# Designing a nanobody against holo-[acyl-carrier-protein] synthase

The target is holo-[acyl-carrier-protein] synthase from Streptomycetaceae.

Target sequence: MPAAAEAGPPPGWANLGLDIVAADRVRELIDNHGERFLLRMLTERELADCRTDEGLNTLAVCGRIAAKEAAFKTLRVADTILPWLDIEVHRAPGGWPLIELHGRAAQLAEAAGISGITVSISHDAGYAAAVAAPIPVG

Starting nanobody, numbered sequentially along the chain: DVQLQESGGGLVQAGGSLRLSCAASGSFDDFYDKGWWRQAPGKEREFVARIRLFGRIDLADSVKGRFTISIDSAENTLALQMNRLKPEDTAVYYCFAALRNEYWGQGTQVTVSS

A model of the two together, with the target as the first chain:
């Protein structure tokens, strides 16, 4: 029974991740490198999910980038390159964001004792912010 | 196909400075993670410094306050300014850049003598 005696802060609190992304930064990437550059950070499904009838929704893109950064921070891996395409953001049927881990990101989560990552995303004033918390293995 | 080439290594006295540079066949602004790792003889490769997407900088604790990483956009080079060098900084320094894949240079030797 080591969890209660040796536990520090609650597991979700110990490894919270937070990130904020300005829409202007995403617009600069697109202006300089084209829209398909985003496929280096977003899956085809994720990029498609950011499209509207009026074109690409840059705040939706910012939200996903922020969510991936926030989720990665919960893994507490100091010397690992963020595996962008292995941390996928999609929507639950009710509309809230969900994190799906693949490949290397899933392996890192397993090594960290994490069964999943919960995330919340908000947009305001040309910024998107994401907060993520790990879900520990029971 | 991305090629990275380091330069600026050499022998320097403890307390001295060196500036490493890395040239790439593509623009460094195209990579979402780029930086420097090092490997001392008989040791595992270790992280030194990186610039992430949107210019966010990470430094290893052992080099904070002594090393500075930057990109010269006009020259398209990634630089590592190393000040107050210690014998423990002796290593082969590797430039890296990441897109979908990781790309690595051949390394440049830095030797810090007492």
């Amino acid at each position: 029974m080591p969890a209660a005696a040796e536990a520090g802060p609650p597991p979700g609190w110990a490894n919270l991740g937070l990130d904020i992304v300005a829409a202007d930064r995403v617009r600069e990437l697109i202006d300089n490198h084209g829209e398909r550059f985003l496929l280096r950070m977003l899956t085809e499904r994720e990029l498609a999910d950011c499209r509207t009838d009026e074109g690409l929704n840059t705040l939706a893109v910012c939200g996903r980038i922020a969510a991936k950064e926030a989720a990665f921070k919960t893994l507490r891996v100091a010397d690992t390159i963020l595996p962008w395409l292995d941390i996928e953001v999609h929507r639950a049927p009710g509309g809230w964001p969900l994190i799906e881990l693949h490949g290397r990101a899933a392996q890192l989560a397993e090594a960290a004792g994490i069964s999943g990552i919960t995330v919340s995303i908000s947009h305001d004033a040309g910024y998107a912010a994401a907060v993520a918390a790990p879900i520990p293995v029971g | 196909d991305v090629q990275l080439q380091e330069s600026g290594g050499g022998l320097v006295q403890a307390g001295g400075s060196l500036r490493l540079s890395c040239a790439a066949s593509g623009s460094f602004d195209d990579f979402y993670d780029k930086g420097w790792w090092r490997q001392a003889p008989g040791k595992e490769r270790e992280f030194v410094a990186r610039i992430r997407l949107f210019g966010r900088i990470d430094l290893a604790d052992s080099v904070k306050g002594r090393f500075t990483i930057s990109i010269d956009s006009a020259e398209n080079t990634l630089a590592l300014q190393m000040n107050r060098l210690k014998p423990e900084d002796t290593a082969v320094y590797y430039c890296f850049a990441a897109l979908r894949n990781e790309y690595w240079g051949q390394g440049t030797q830095v030797t810090v003598s007492s």

Every structure and binding outcome here is a computer prediction, not a measurement.

## The binder's CDRs and the target's helices

Is the Y32R/R100S variant predicted to bind more strongly or more weakly than the starting design? More weakly. The binder's Tyr32, in CDR1, lies against the target's Arg40, Met41 and Trp84, while Arg100, in CDR3, only grazes the target's Leu39. The variant has no reliable pose. A positive charge beside Arg40 is a plausible culprit, though the mutations are not separated.

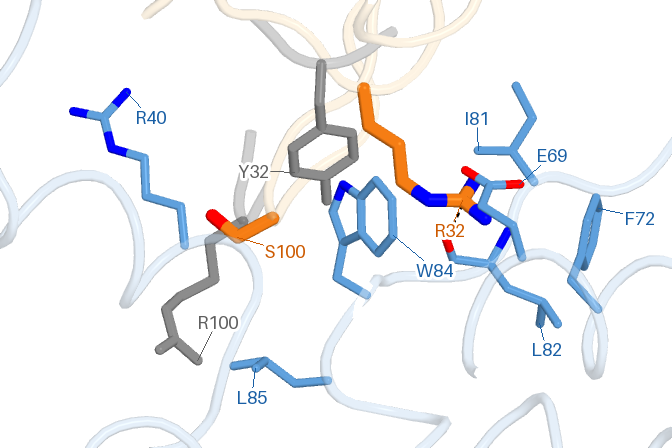
Y32R/R100S near the target's Arg40, Ile81 and Trp84, with old side chains gray, new ones orange and target residues blue. Dashes in these pictures mark polar contacts in a single prediction; only those that persist from model to model count as bonds in the text.

Does R52Y/R56Y compromise predicted binding relative to the starting design? Yes, it does. Both CDR2 arginines form salt bridges with the target's Glu69, and Arg56 also reaches its Asp19 and the backbone of Ile20. Neutral tyrosines cannot pair charges with these acids, which may be why the model cannot place the variant with confidence.

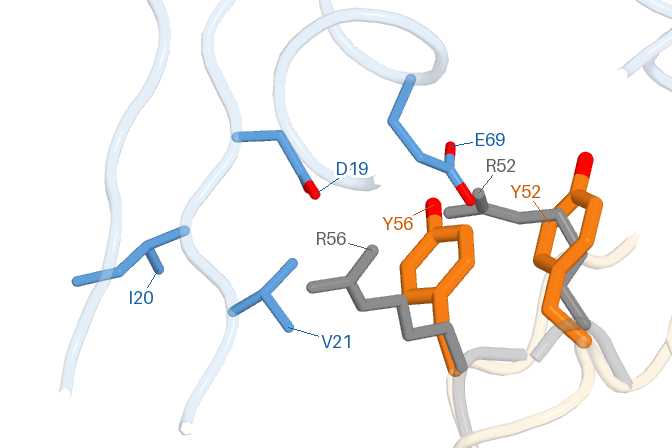
R52Y/R56Y laid onto the earlier pose, beside the target's Asp19, Ile20 and Glu69.

Is it fair to say that L53K/F96L outperforms the starting design in predicted binding? No, it underperforms badly. The binder's Leu53, in CDR2, rests on the target's Met41 and Trp84, and Phe96, in CDR3, on its Ile81. No dependable pose emerges. Burying a lysine among nonpolar groups is probably costly, but shrinking Phe96 could also contribute.

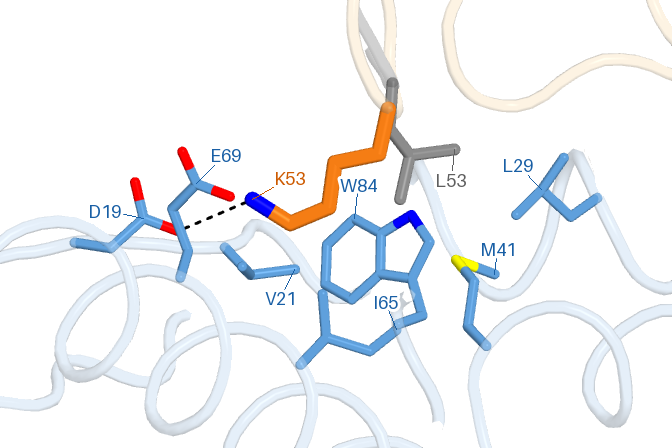
L53K with the target's Leu29, Met41, Ile65 and Trp84.

## CDR1 and the rim of the site

Any predicted binding penalty from D29E/D33Q? None, and no bonus either, so the starting design stays. In CDR1, Glu29 brushes the target's His33 and Phe37 just as Asp29 does. Gln33 keeps Asp33's contact with the target's Ile81 and adds packing and a backbone hydrogen bond at its Leu82. Extra contacts need not bring a gain.

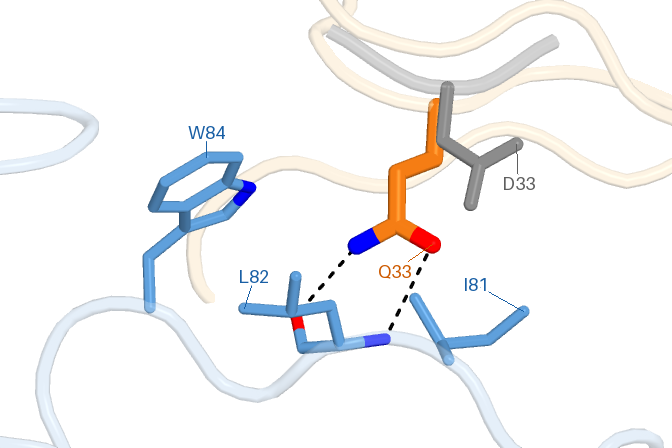
D33Q beside the target's Ile81, Leu82 and Trp84.

Is D29K/R100D a stronger or weaker binder than the starting design in the prediction? Stronger, and it becomes the best design so far. Where Asp29 makes only glancing contact, the binder's Lys29 forms a salt bridge with the target's Glu28 and a backbone hydrogen bond to its Arg25. Asp100 just reaches the target's Arg40.

Elsewhere, the binder's Asp30 gains a salt bridge with the target's Arg25, while some contacts fade, including Arg56's bridge to the target's Asp19. Better charge matching likely helps, but neither reversal can take the credit alone.

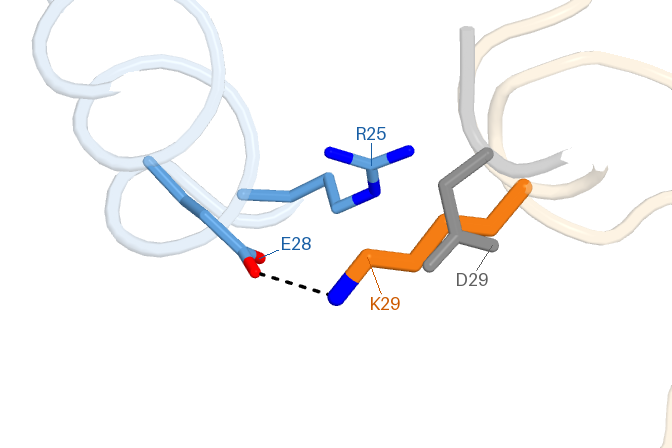
D29K with the target's Arg25 and Glu28, the old binder laid onto the new pose.

Does D33M/F54Y compromise predicted binding relative to the best design so far? Yes, it weakens it. The binder's Asp33 now hardly meets the target's Ile81, but Phe54, in CDR2, nestles among the target's Val21, Arg25, Val26, Leu29, Met41 and Ile65. The variant's pose is uncertain. This largely nonpolar pocket may resist tyrosine's hydroxyl, although Met33 could also be responsible.

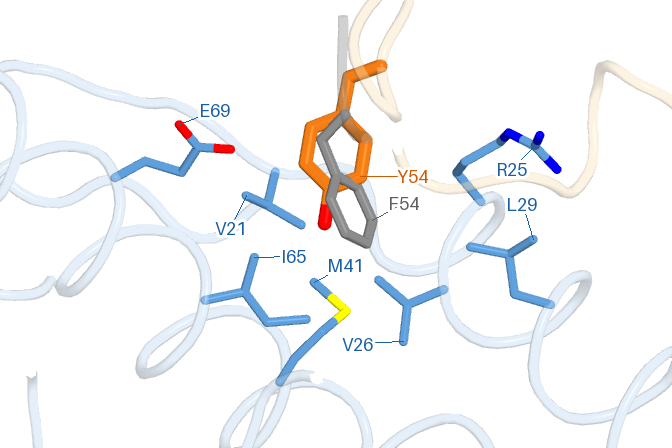
F54Y among the target's Val21, Arg25, Val26, Leu29, Met41 and Ile65.

## The hydrophobic patch and its charged border

Can we say that L53I/L99M outperforms the best design so far in predicted binding? We can, and both mutations are carried forward. The binder's Leu53 touches the target's Leu29 and Met41; Ile53 adds Phe37, Trp84 and a backbone hydrogen bond to Arg25. In CDR3, Met99 keeps Leu99's contact with the target's Arg40 and also reaches Phe37, while Asp100 gains a salt bridge with Arg40. Together, the new nonpolar shapes seem to fit these helices more closely.

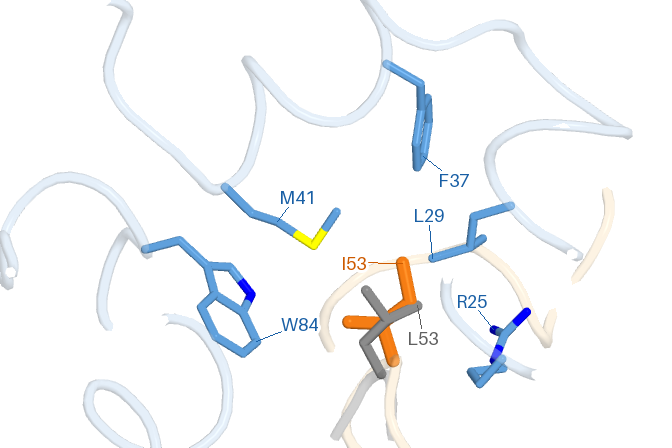
L53I against the target's Arg25, Leu29, Phe37, Met41 and Trp84.

Any modelled penalty from R56S? None, but no bonus, and it is not kept. In this pose the binder's Arg56 presses against the target's Lys73, two positive charges together. Ser56 instead hydrogen-bonds to the target's Asp19 and Lys73, while the binder's Arg52 loses its bridge to Glu69. The relief and the loss may cancel.

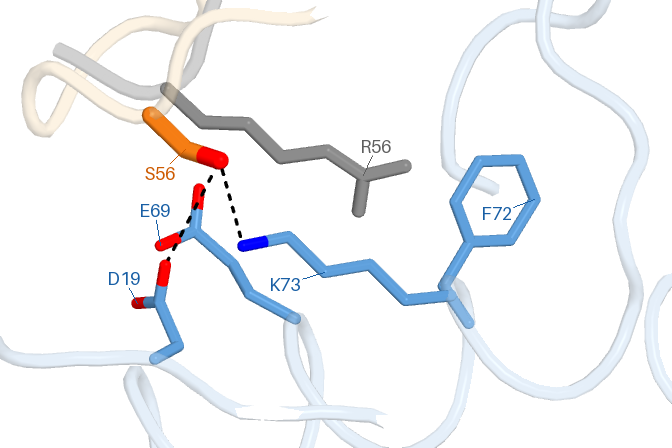
R56S near the target's Asp19, Glu69 and Lys73.

Is Y32L predicted to be stronger or weaker than the best design so far? Much stronger, and it takes over. By now the binder's Tyr32 leans only on the target's Trp84. Leu32 settles against the target's Arg40 and Met41, and the binder's Arg52 picks up the target's Leu82. This single mutation earns the credit, probably because a compact nonpolar side chain fits methionine and arginine's hydrocarbon stem better than a bulky ring does.

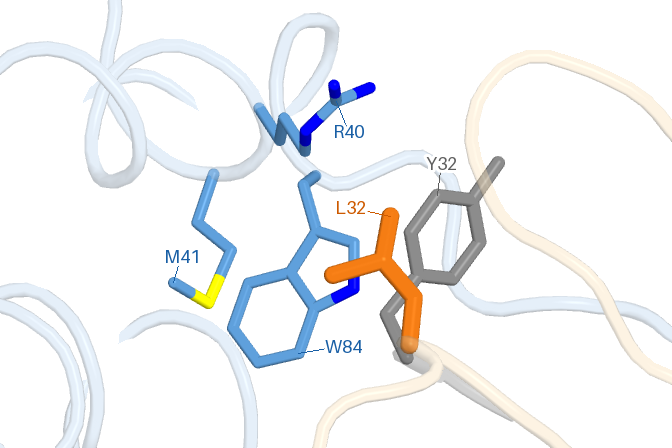
Y32L beside the target's Arg40, Met41 and Trp84.

Does D30E/F54Y compromise predicted binding relative to the best design so far? Yes, severely. The binder's Asp30 forms a salt bridge with the target's Arg25, hydrogen-bonds to its His33 and touches its Leu29. The longer Glu30 keeps only packing against His33, and neighboring Lys29 lets go of Arg25.

The binder's Tyr54 hydrogen-bonds to the target's Glu69 and meets Trp84, but gives up Phe54's contacts with Arg25, Val26, Leu29 and Met41. The hydroxyl may draw the ring out of its pocket. Both variants containing F54Y fare worse, though neither isolates it.

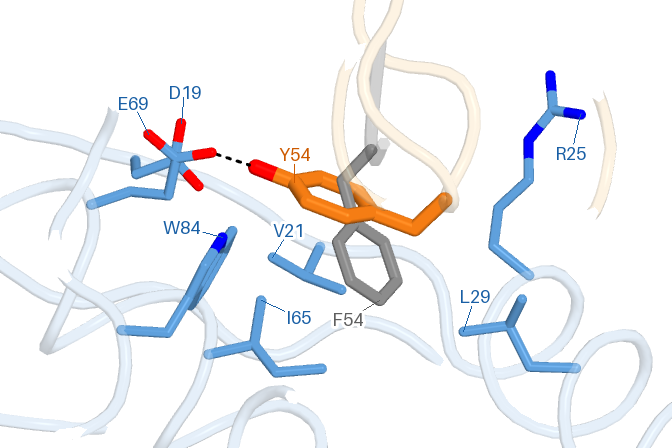
F54Y with the target's Val21, Arg25, Leu29, Ile65, Glu69 and Trp84.

## The target's loop and the flanking contacts

Is it fair to say that D58A/N101D beats the best design so far in predicted binding? No, it is on par and is set aside. Neither Asp58, in CDR2, nor Asn101, in CDR3, holds a steady contact. Ala58 merely skims Ala78 in the target's loop, and Asp101 stays clear. Both positions appear too peripheral to matter much.

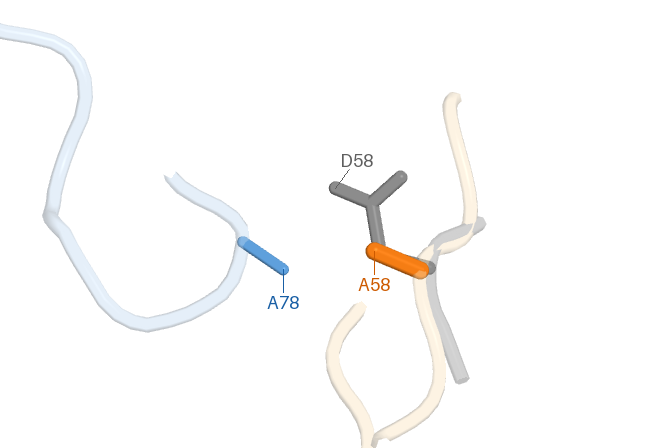
D58A near the target's Ala78.

Any predicted penalty from L32K/R52H? Yes, a large one. The binder's Lys32 only grazes the target's Arg40, Met41 and Trp84, losing leucine's close fit. His52, shorter than arginine and mostly neutral, loses the salt bridge to the target's Glu69 and the packing on its Phe72 and Leu82. Either mutation could account for the drop.

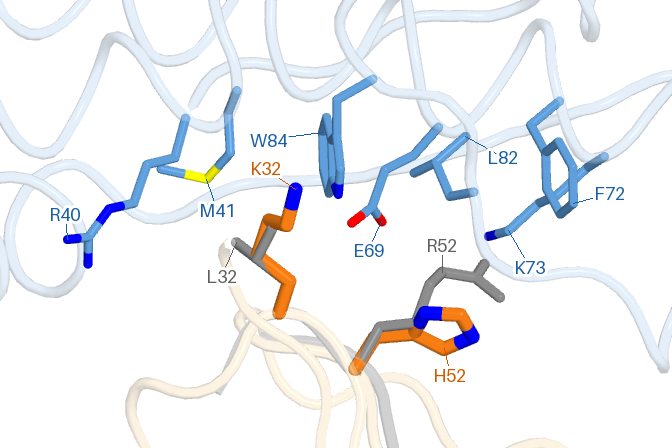
L32K/R52H with the target's Arg40, Met41, Glu69, Phe72 and Leu82.

Is D33V a stronger or weaker predicted binder than the best design so far? Far weaker. The binder's Val33 sits against the target's Ile81, which Asp33 scarcely reaches. Yet in CDR2, Arg50 loses its hydrogen bond to the backbone of the target's Thr80, and Arg52 leaves the target's Phe72 and Leu82. A polar residue at 33 may help position these arginines, which would fit glutamine being tolerated and the methionine variant faring worse.

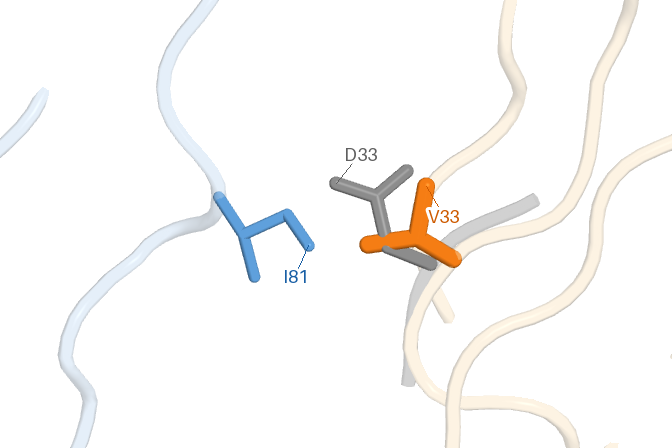
D33V beside the target's Ile81.

Does R56S, tried again now that Leu32 is present, compromise predicted binding? No, it matches the best design so far, which stays. Here the binder's Arg56 bridges to the target's Asp19 and hydrogen-bonds to the Ile20 backbone, still close to Lys73. Ser56 hydrogen-bonds to Asp19, Glu69 and Lys73 instead. A small polar side chain apparently serves this mixed-charge spot equally well.

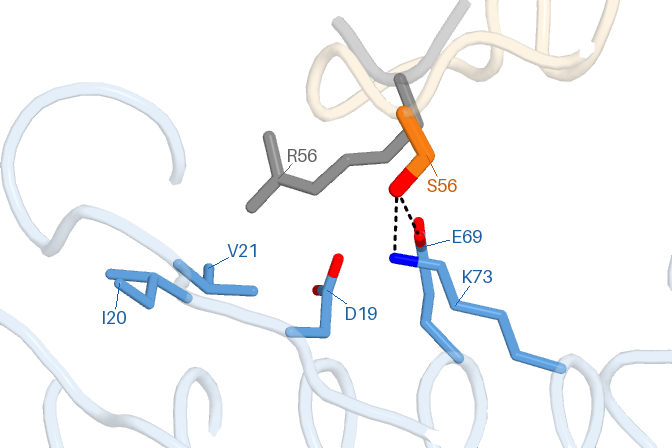
R56S among the target's Asp19, Ile20, Glu69 and Lys73.

Can we say that D30H/L32V outperforms the best design so far in predicted binding? No, it falls far short. The binder's His30 retains contact with the target's His33 but loses Asp30's salt bridge to Arg25, and Lys29 again releases Arg25. Val32 keeps the target's Arg40 and Met41 and adds Phe37. The contacts point toward position 30, though valine is not tested alone.

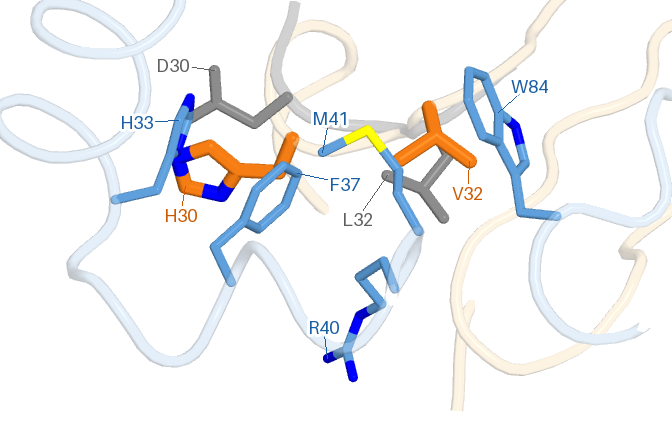
D30H/L32V with the target's His33, Phe37, Arg40 and Met41, the old binder laid onto the new pose.

## What the target asks of a binder

The best design overall carries D29K/Y32L/L53I/L99M/R100D. It has a confidently modelled interface and is predicted to bind far better than the start.

Final sequence: DVQLQESGGGLVQAGGSLRLSCAASGSFKDFLDKGWWRQAPGKEREFVARIRIFGRIDLADSVKGRFTISIDSAENTLALQMNRLKPEDTAVYYCFAAMDNEYWGQGTQVTVSS

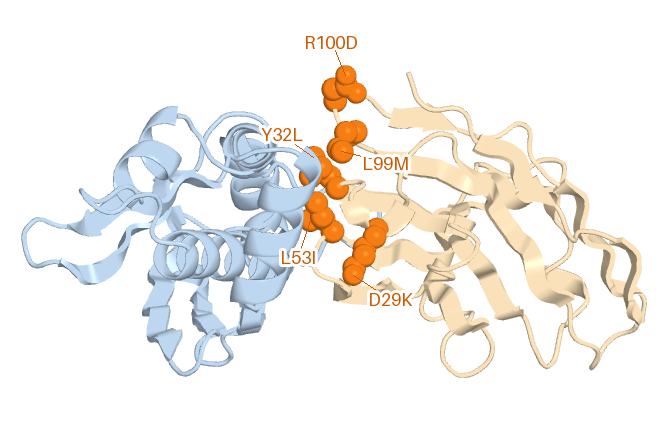
The final complex, with the target pale blue, the binder pale orange and side chains that differ from the start as orange spheres.

The predictions favor a nonpolar core: the binder's Leu32, Ile53, Phe54 and Met99 covering the target's Val21, Leu29, Phe37, Met41, Ile65 and Trp84. Around it they favor matched charges, with the binder's Lys29 facing the target's Glu28, Asp30 facing Arg25, and Arg52 facing Glu69. The target's loop from Ala78 to Ile81 is held by framework Trp37 and Phe47, by Arg50's hydrogen bonds, and by Ala98 and Glu102 in CDR3.

Binder position 56 accepts arginine or serine, and positions 58 and 101 look permissive. Position 33 is best kept polar, with valine the clearest thing to avoid. On the evidence of paired mutations, the predictions also disfavor positive charge at 32 or 53, tyrosine at 54, and replacing Asp30 or Arg52.